Designing a nanobody against the molybdopterin synthase sulfur carrier subunit

Target, the molybdopterin synthase sulfur carrier subunit from Verrucomicrobiota: MKNAENKSYQIFKAAHSNIYSMKIKVRFWSYFSDLTGCKQTSIEVDQGITLGQLHEKVCDKFLELKAAKNSTLKVVNVDYQDSNFVLSDGDEVSLFPPVQGG

Starting nanobody, numbered sequentially rather than by an antibody scheme: QGQLVESGGGLVQPGGSLRLSCADAGDIFDVLISAWYRQAPGKERELVARIINDGDTSYADFVKGRFTISRDNAKSTLYLQMNSLKPEDTAMYYCARNARDGGLRTYWGQGTRVTVSA

Here is the predicted structure of the unmutated complex.
């Protein structure tokens, strides 16, 4: 009985996840693309995610970026944004190494 | 310094075409990302298209193949060719550039108006 109810909840949650999720393209600039092994990736995230939260997920996927995390410059489309910026579906995030490290 | 000037807007009928231009009057150097944005009355500014320094392009879903972003060899002029225009394309169109000159700045033009009306 408990397993059936929990299973039903998980099925319900899975059936609704596409309504609340979106894909964000992430582009790695300069030597970041060497660290990640790719120039870009896509990350599926919940709607309402902030740029800072997205950056955390990227660093979890590409551990080589963690050392530069606090100095990483973040651009959404064409604009520099802070960690509190809320992303929208179709946004492209660019990650740049620190200017002085550059 | 770092001044962008848009031109080419105007009044056009549905199904018509316009070519927007964005000239760099302020000698912006080390341009990484160039983009067109638009803002309709009462709406937030939204990305239309962008081109990066290697020539790769990306378009918002609403473009659906109707617009083409491009630039010339000197990267001093950015273009947006707009075909099959619809009334919902009516907006102020802005060009923008993200460059590394002197501190990683985003430069914006003052905009050019596009009105699509019968």
């Amino acid at each position: 009985m408990k397993n059936a109810e929990n299973k039903s909840y998980q099925i319900f949650k899975a059936a609704h996840s596409n309504i609340y999720s979106m894909k964000i393209k992430v582009r790695f600039w300069s030597y970041f693309s060497d660290l990640t092994g790719c120039k870009q990736t896509s990350i599926e995230v919940d709607q309402g995610i902030t740029l800072g939260q997205l950056h955390e997920k990227v660093c979890d996927k590409f551990l080589e970026l963690k050392a530069a995390k606090n100095s990483t410059l973040k651009v959404v489309n064409v604009d520099y944004q802070d960690s509190n910026f809320v992303l929208s579906d179709g946004d492209e995030v660019s990650l740049f190494p620190p200017v002085q490290g550059g | 310094q770092g001044q962008l000037v848009e031109s080419g807007g105007g009044l056009v009928q549905p199904g018509g075409s316009l070519r927007l231009s964005c000239a760099d009057a302020g000698d912006i150097f080390d341009v990484l990302i160039s983009a067109w944005y638009r803002q309709a009355p009462g709406k937030e500014r939204e990305l239309v298209a962008r081109i990066i320094n290697d020539g790769d392009t990306s378009y918002a879903d609403f473009v659906k193949g109707r617009f083409t972003i491009s630039r010339d060899n000197a990267k001093s002029t950015l273009y947006l060719q707009m075909n099959s225009l619809k009334p919902e394309d009516t907006a102020m169109y802005y060009c923008a550039r993200n460059a590394r000159d002197g501190g990683l700045r985003t430069y914006w033009g003052q905009g050019t108006r596009v009105t699509v009306s019968a």

Every structure and binding outcome here came from computation, not measurement.

1. The first round made the edit A96I in the binder's CDR3, where alanine rested against target V78. Modelled in complex with the target, the variant seemed a far weaker binder than the starting design, which remained the current lead. It could not be placed reliably on the target. A branched isoleucine probably needed more room than this spot offered.

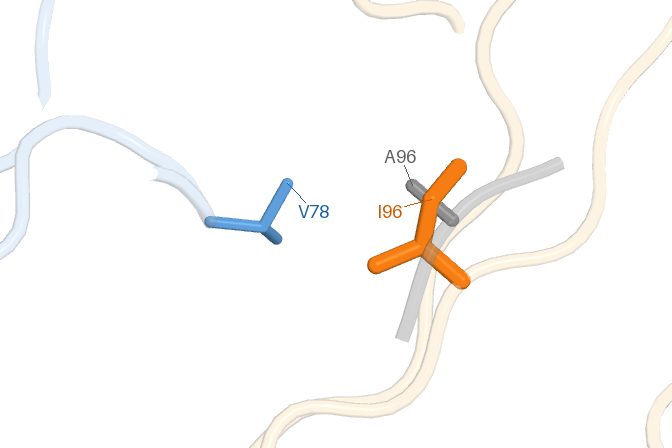
A96I beside target V78, with the old side chain in gray, the new one in orange and target residues in blue. Here and below, any dashes link polar atoms that lie close in one sampled model; the description keeps to bonds found in a majority of the models.

2. R50W replaced a CDR2 arginine that formed a salt bridge with target E92 but also lay near the target's positive K25 and R27. The variant was predicted to bind much less strongly, and its position on the target was uncertain. Any relief from repulsion was apparently outweighed by putting a bulky, mostly nonpolar ring beside E92.

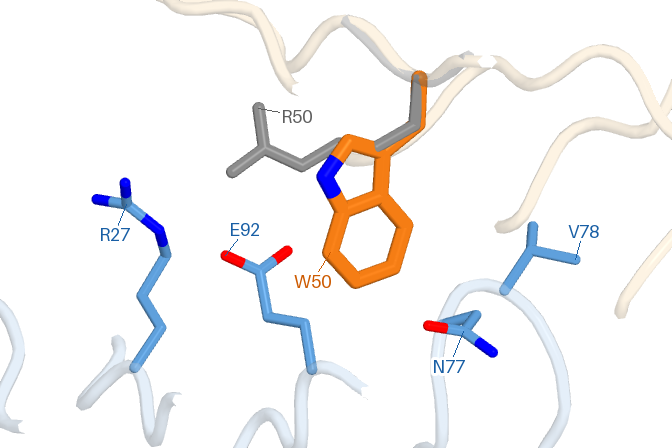
R50W laid onto the earlier pose, with target R27, N77, V78 and E92.

3. R50N exchanged the same arginine, the partner of target E92, for a small neutral amide. Relative to the current lead, predicted binding deteriorated sharply. No dependable complex emerged. Asparagine can form hydrogen bonds, but it may have been too short to reach E92.

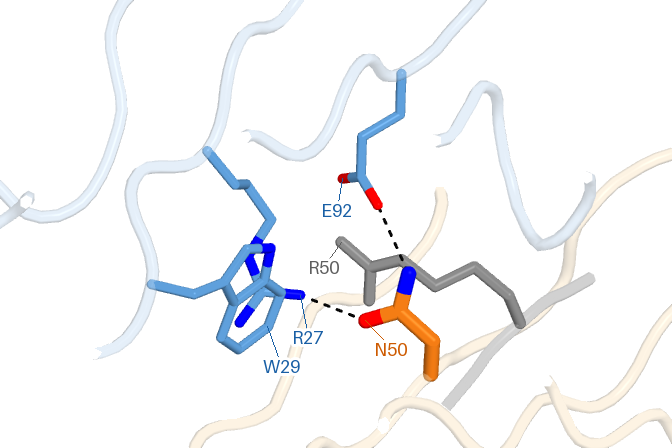
R50N with target R27, W29 and E92.

4. R105Y changed a CDR3 arginine that only grazed target Y80. The edit was expected to weaken binding greatly, and it left the binding geometry unresolved. So faint an original contact did not explain so large a loss.

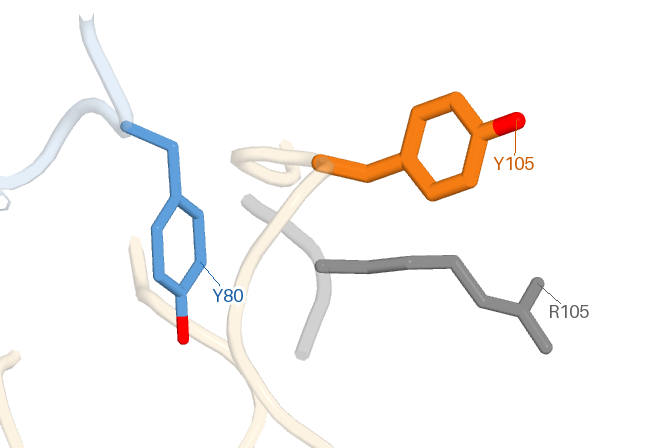
R105Y laid onto the earlier pose, beside target Y80.

5. I52D put an acid in CDR2, where isoleucine lay against target R27 and W29. The modelled variant seemed a weaker binder and had no clear placement. Aspartate could in principle pair with R27, but nonpolar contact with the arginine's stem and the tryptophan ring was probably worth more.

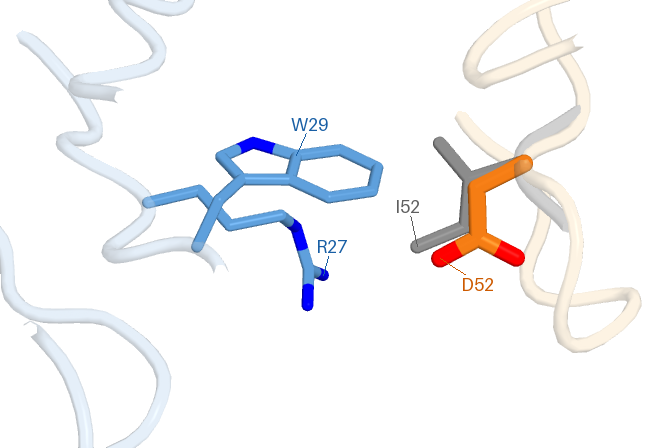
I52D superimposed on the earlier pose, with target R27 and W29.

6. N53D added a negative charge at a CDR2 position that brushed target W29. The variant was predicted to bind about as strongly, and the edit was not kept. Aspartate brushed W29 just as lightly, suggesting that this peripheral site tolerated either of these similarly shaped residues.

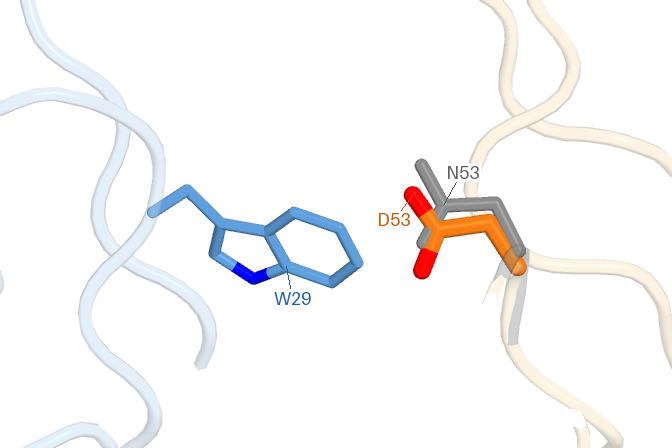
N53D beside target W29.

7. I33H altered CDR1, where isoleucine nestled against target W29 and V78. Compared with the current lead, computed binding fell steeply. The variant found no well-defined seat on the target. A flat, polar imidazole was presumably a poor substitute for a branched hydrocarbon among these nonpolar neighbours.

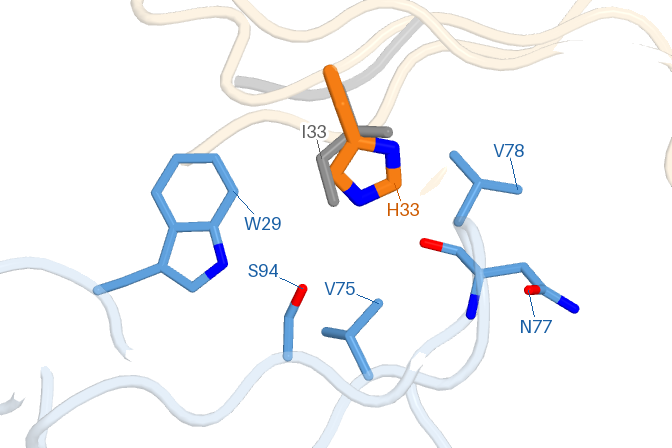
I33H laid onto the earlier pose, with target W29, V75, N77, V78 and S94.

8. N98L replaced a CDR3 asparagine that hydrogen-bonded to the backbone of target V78 and touched target Y80. The edit was expected to improve binding, and the variant became the current lead. Leucine settled against target V75, V78 and F96. Covering this hydrophobic patch apparently more than repaid the lost hydrogen bond, even though binder I52 also lost contact with target W29, and binder A96 with target V78.

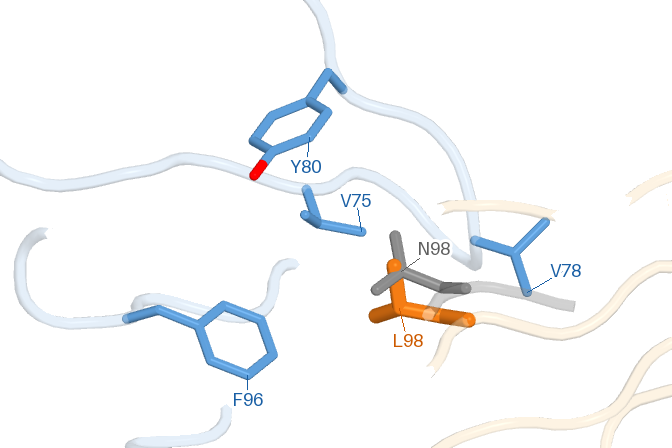
N98L with target V75, V78, Y80 and F96.

9. L98Q put an amide in place of the new leucine, which covered target V75, V78 and F96. In the model, the variant seemed a much weaker binder, with no trustworthy orientation. Glutamine is roughly as large as leucine, so the likely problem was polarity: burying an amide is costly without hydrogen-bond partners.

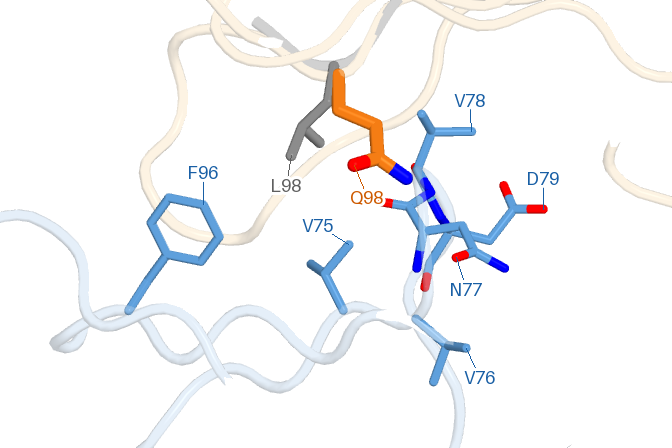
L98Q laid onto the earlier pose, with target V75, V76, N77, V78, D79 and F96.

10. T106L changed a CDR3 threonine that both leaned on target V78 and hydrogen-bonded to its backbone. The variant was predicted to bind far less strongly, and its contacts could not be assigned with confidence. Leucine is larger and has no hydroxyl, so lost hydrogen bonding and crowding were both plausible causes.

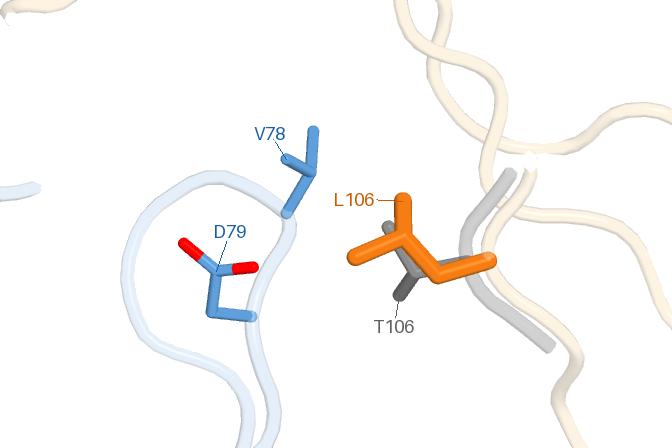
T106L with target V78 and D79.

11. L104F enlarged a CDR3 leucine that, in the current lead, contacted target L73, Y80 and F96 and made a backbone hydrogen bond to Y80. Predicted binding deteriorated. Phenylalanine retained L73 and F96 and reached target V99, but the interactions with Y80 disappeared. The larger ring may have shifted the loop away from that tyrosine.

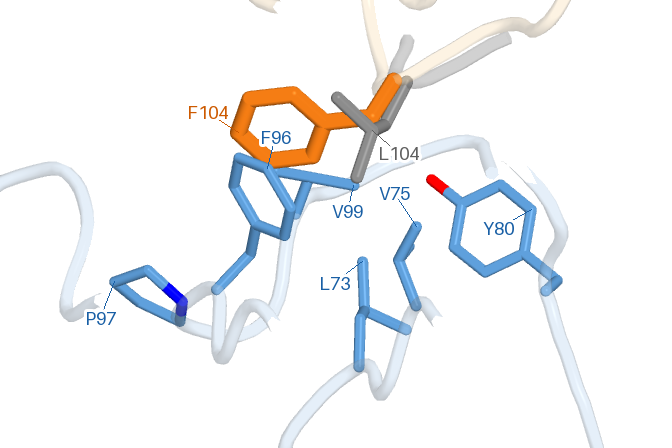
L104F with target L73, V75, Y80, F96, P97 and V99.

12. L98V shortened the CDR3 side chain spanning target V75, V78 and F96. The edit was expected to weaken binding severely. Valine reached only V78, and binder I33 lost its own contact with V78, although binder I52 regained target W29. Being nonpolar was apparently not enough here without the length to cross the patch.

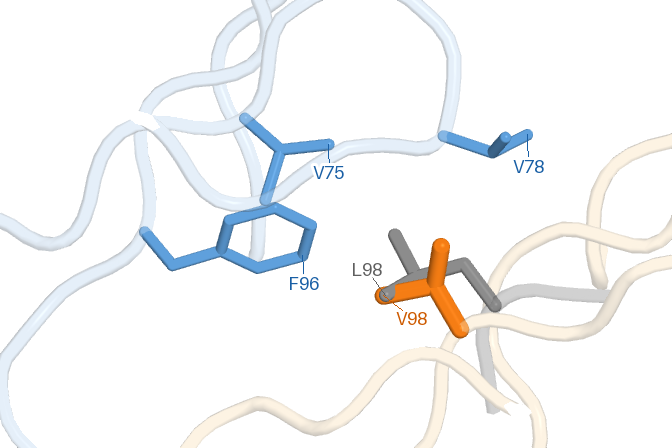
L98V with target V75, V78 and F96.

13. L104V trimmed the CDR3 leucine lying against target L73, Y80 and F96. Modelled with the target, the variant seemed a weaker binder. Valine merely skimmed target V99, while binder L47 parted from target N77 and binder R50 moved away from target K25. Taken with L104F, this suggested that leucine's size and shape suited the site.

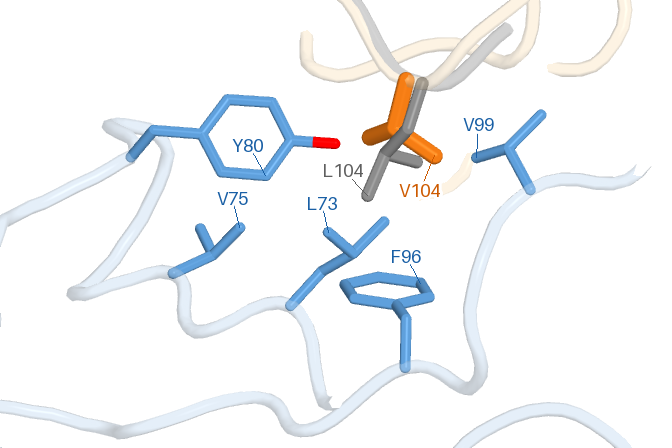
L104V with target L73, V75, Y80, F96 and V99.

14. R50H replaced the CDR2 arginine that paired with target E92 and sat near target K25. The variant was predicted to bind about as strongly, and the current lead kept arginine. Histidine lay against E92 and hydrogen-bonded to it, and binder I52 recovered target W29. Preserving a polar link to E92 may explain why histidine was tolerated, although tryptophan and asparagine had been tried on an earlier lead.

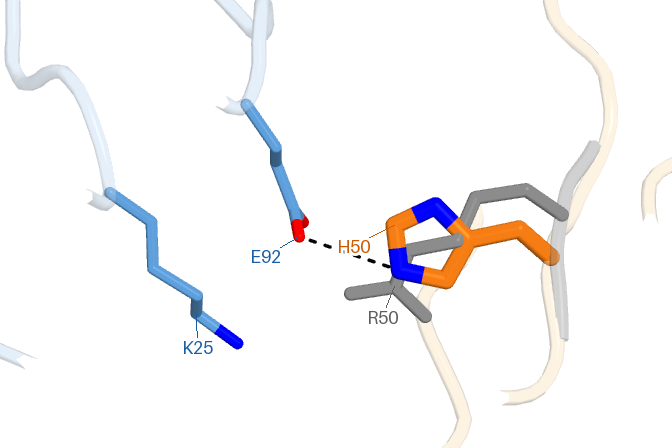
R50H with target K25 and E92.

15. T106W put an indole ring where CDR3 threonine met the side chain and backbone of target V78. Against the current lead, computed binding dropped greatly, and no reliable arrangement was found. As with T106L, the likely lesson was that this close approach to the target's backbone called for a small residue able to hydrogen-bond.

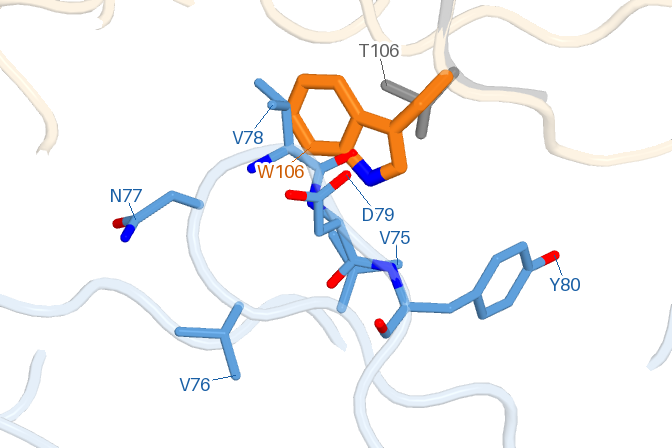
T106W superimposed on the earlier pose, with target V75 through Y80.

16. S58Y enlarged a CDR2 serine that had no consistent contact with the target. The edit was expected to improve binding greatly, and it joined N98L in the current lead. Tyrosine lay against target G90, whose lack of a side chain probably let the ring approach closely. Binder R50 gained hydrogen bonds to target N77 and the G90 backbone and drew away from target K25. Binder I52 regained target W29, while binder L47 lost target N77. The benefit may therefore have come from both the ring and its rearranged neighbours.

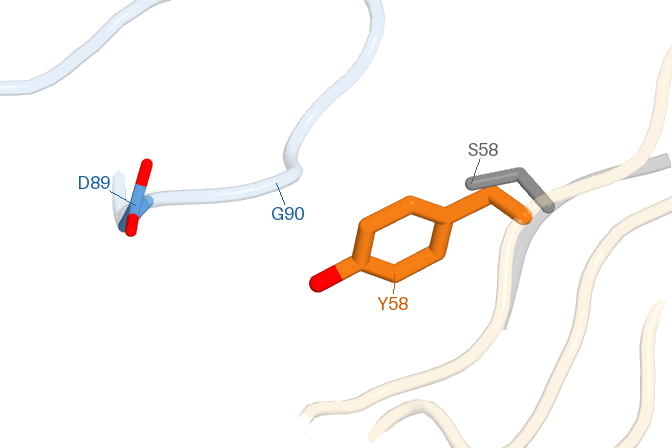
S58Y with target D89 and G90.

17. I33F introduced an aromatic ring in CDR1, where isoleucine now touched target W29, N77 and V78. The modelled variant seemed a far weaker binder and could not be positioned with any certainty. Phenylalanine kept the site nonpolar, so its bulk or flat shape was the more likely obstacle.

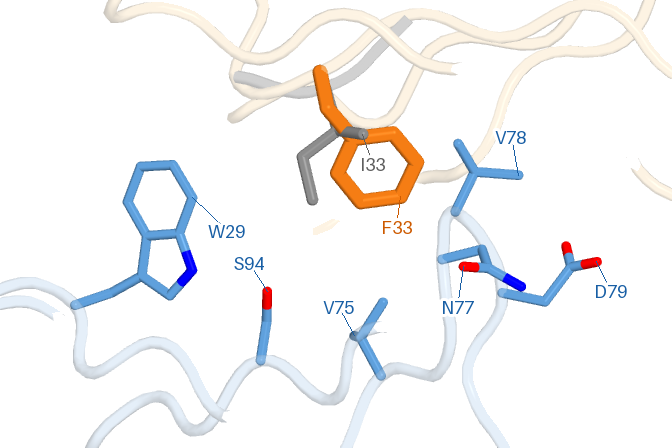
I33F laid onto the earlier pose, with target W29, V75, N77, V78, D79 and S94.

18. I33L swapped that same isoleucine, next to target W29, N77 and V78, for its isomer. The variant was predicted to bind much less strongly. Leucine held only V78, and a new salt bridge from binder R45 to target D79 did not compensate. With size unchanged, the result pointed to isoleucine's branching near the backbone, a shape that histidine and phenylalanine also lacked.

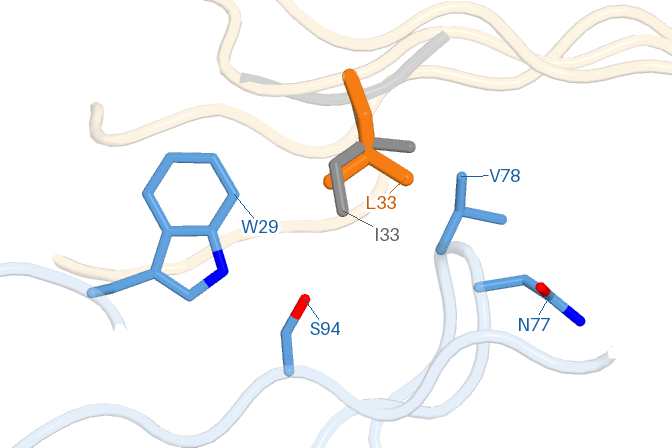
I33L with target W29, N77, V78 and S94.

19. D56R reversed the charge of a CDR2 aspartate that formed salt bridges with target K25 and R27 while lying near the target's acidic E92. Relative to the current lead, predicted binding deteriorated sharply. Arginine hydrogen-bonded to target Q40 but brought its positive charge close to R27. Trading attraction for repulsion probably cost far more than the hydrogen bond returned.

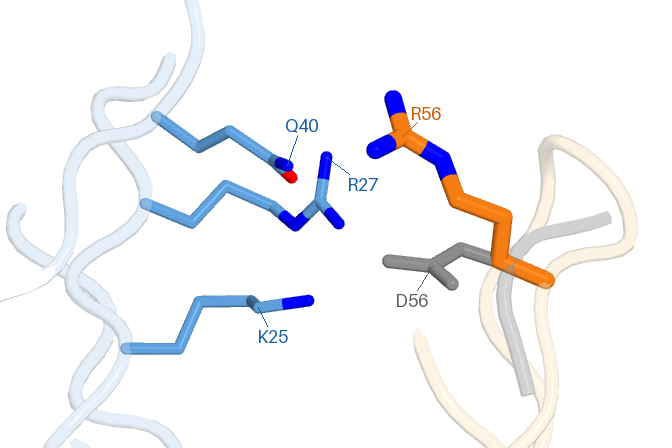
D56R with target K25, R27 and Q40.

The best design overall carried N98L and S58Y and was predicted to bind far better than the starting nanobody, with a confidently modelled interface.

Final sequence: QGQLVESGGGLVQPGGSLRLSCADAGDIFDVLISAWYRQAPGKERELVARIINDGDTYYADFVKGRFTISRDNAKSTLYLQMNSLKPEDTAMYYCARLARDGGLRTYWGQGTRVTVSA

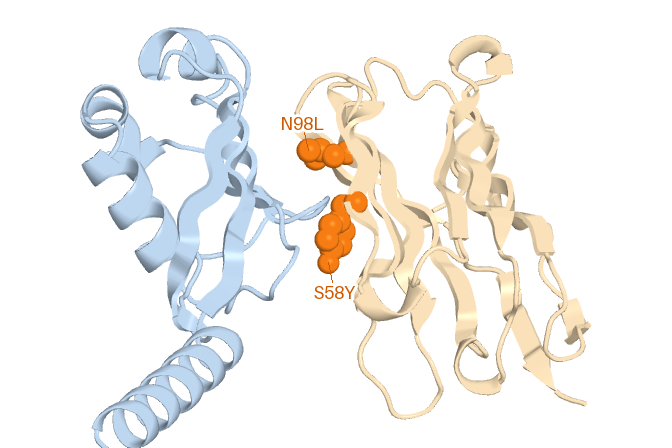
The final complex, with the target in pale blue, the binder in pale orange and the side chains changed by N98L and S58Y as orange spheres.

The predictions favored a binder that covered the target's nonpolar surface around W29, V75, V78 and F96 with closely fitted aliphatic side chains. On the binder, this meant isoleucine at 33, leucine at 98 for its reach across the patch, and leucine at 104, which also engaged target Y80. Beside target V78, the small binder residues A96 and T106 were preferred, the threonine hydrogen-bonding to the target's backbone. Binder L32, Y37 and W108 also lined this surface but were never varied.

Along the target's charged strands, the predictions favored an acid at binder position 56 facing target K25 and R27, a nonpolar residue at binder 52 against target R27 and W29, and a side chain at binder 50 able to bond with target E92. Arginine filled that role, as did histidine before S58Y was added. Tyrosine at binder 58 extended the interface to target G90.

The changes to avoid in the binder, on these predictions, were polar residues at 33, 52 or 98, added bulk at 96 or 106, shorter side chains at 98 or 104, aromatic rings at 33 or 104, tryptophan or asparagine at 50, and a positive charge at 56. Even the conservative I33L and the seemingly peripheral R105Y carried large predicted costs.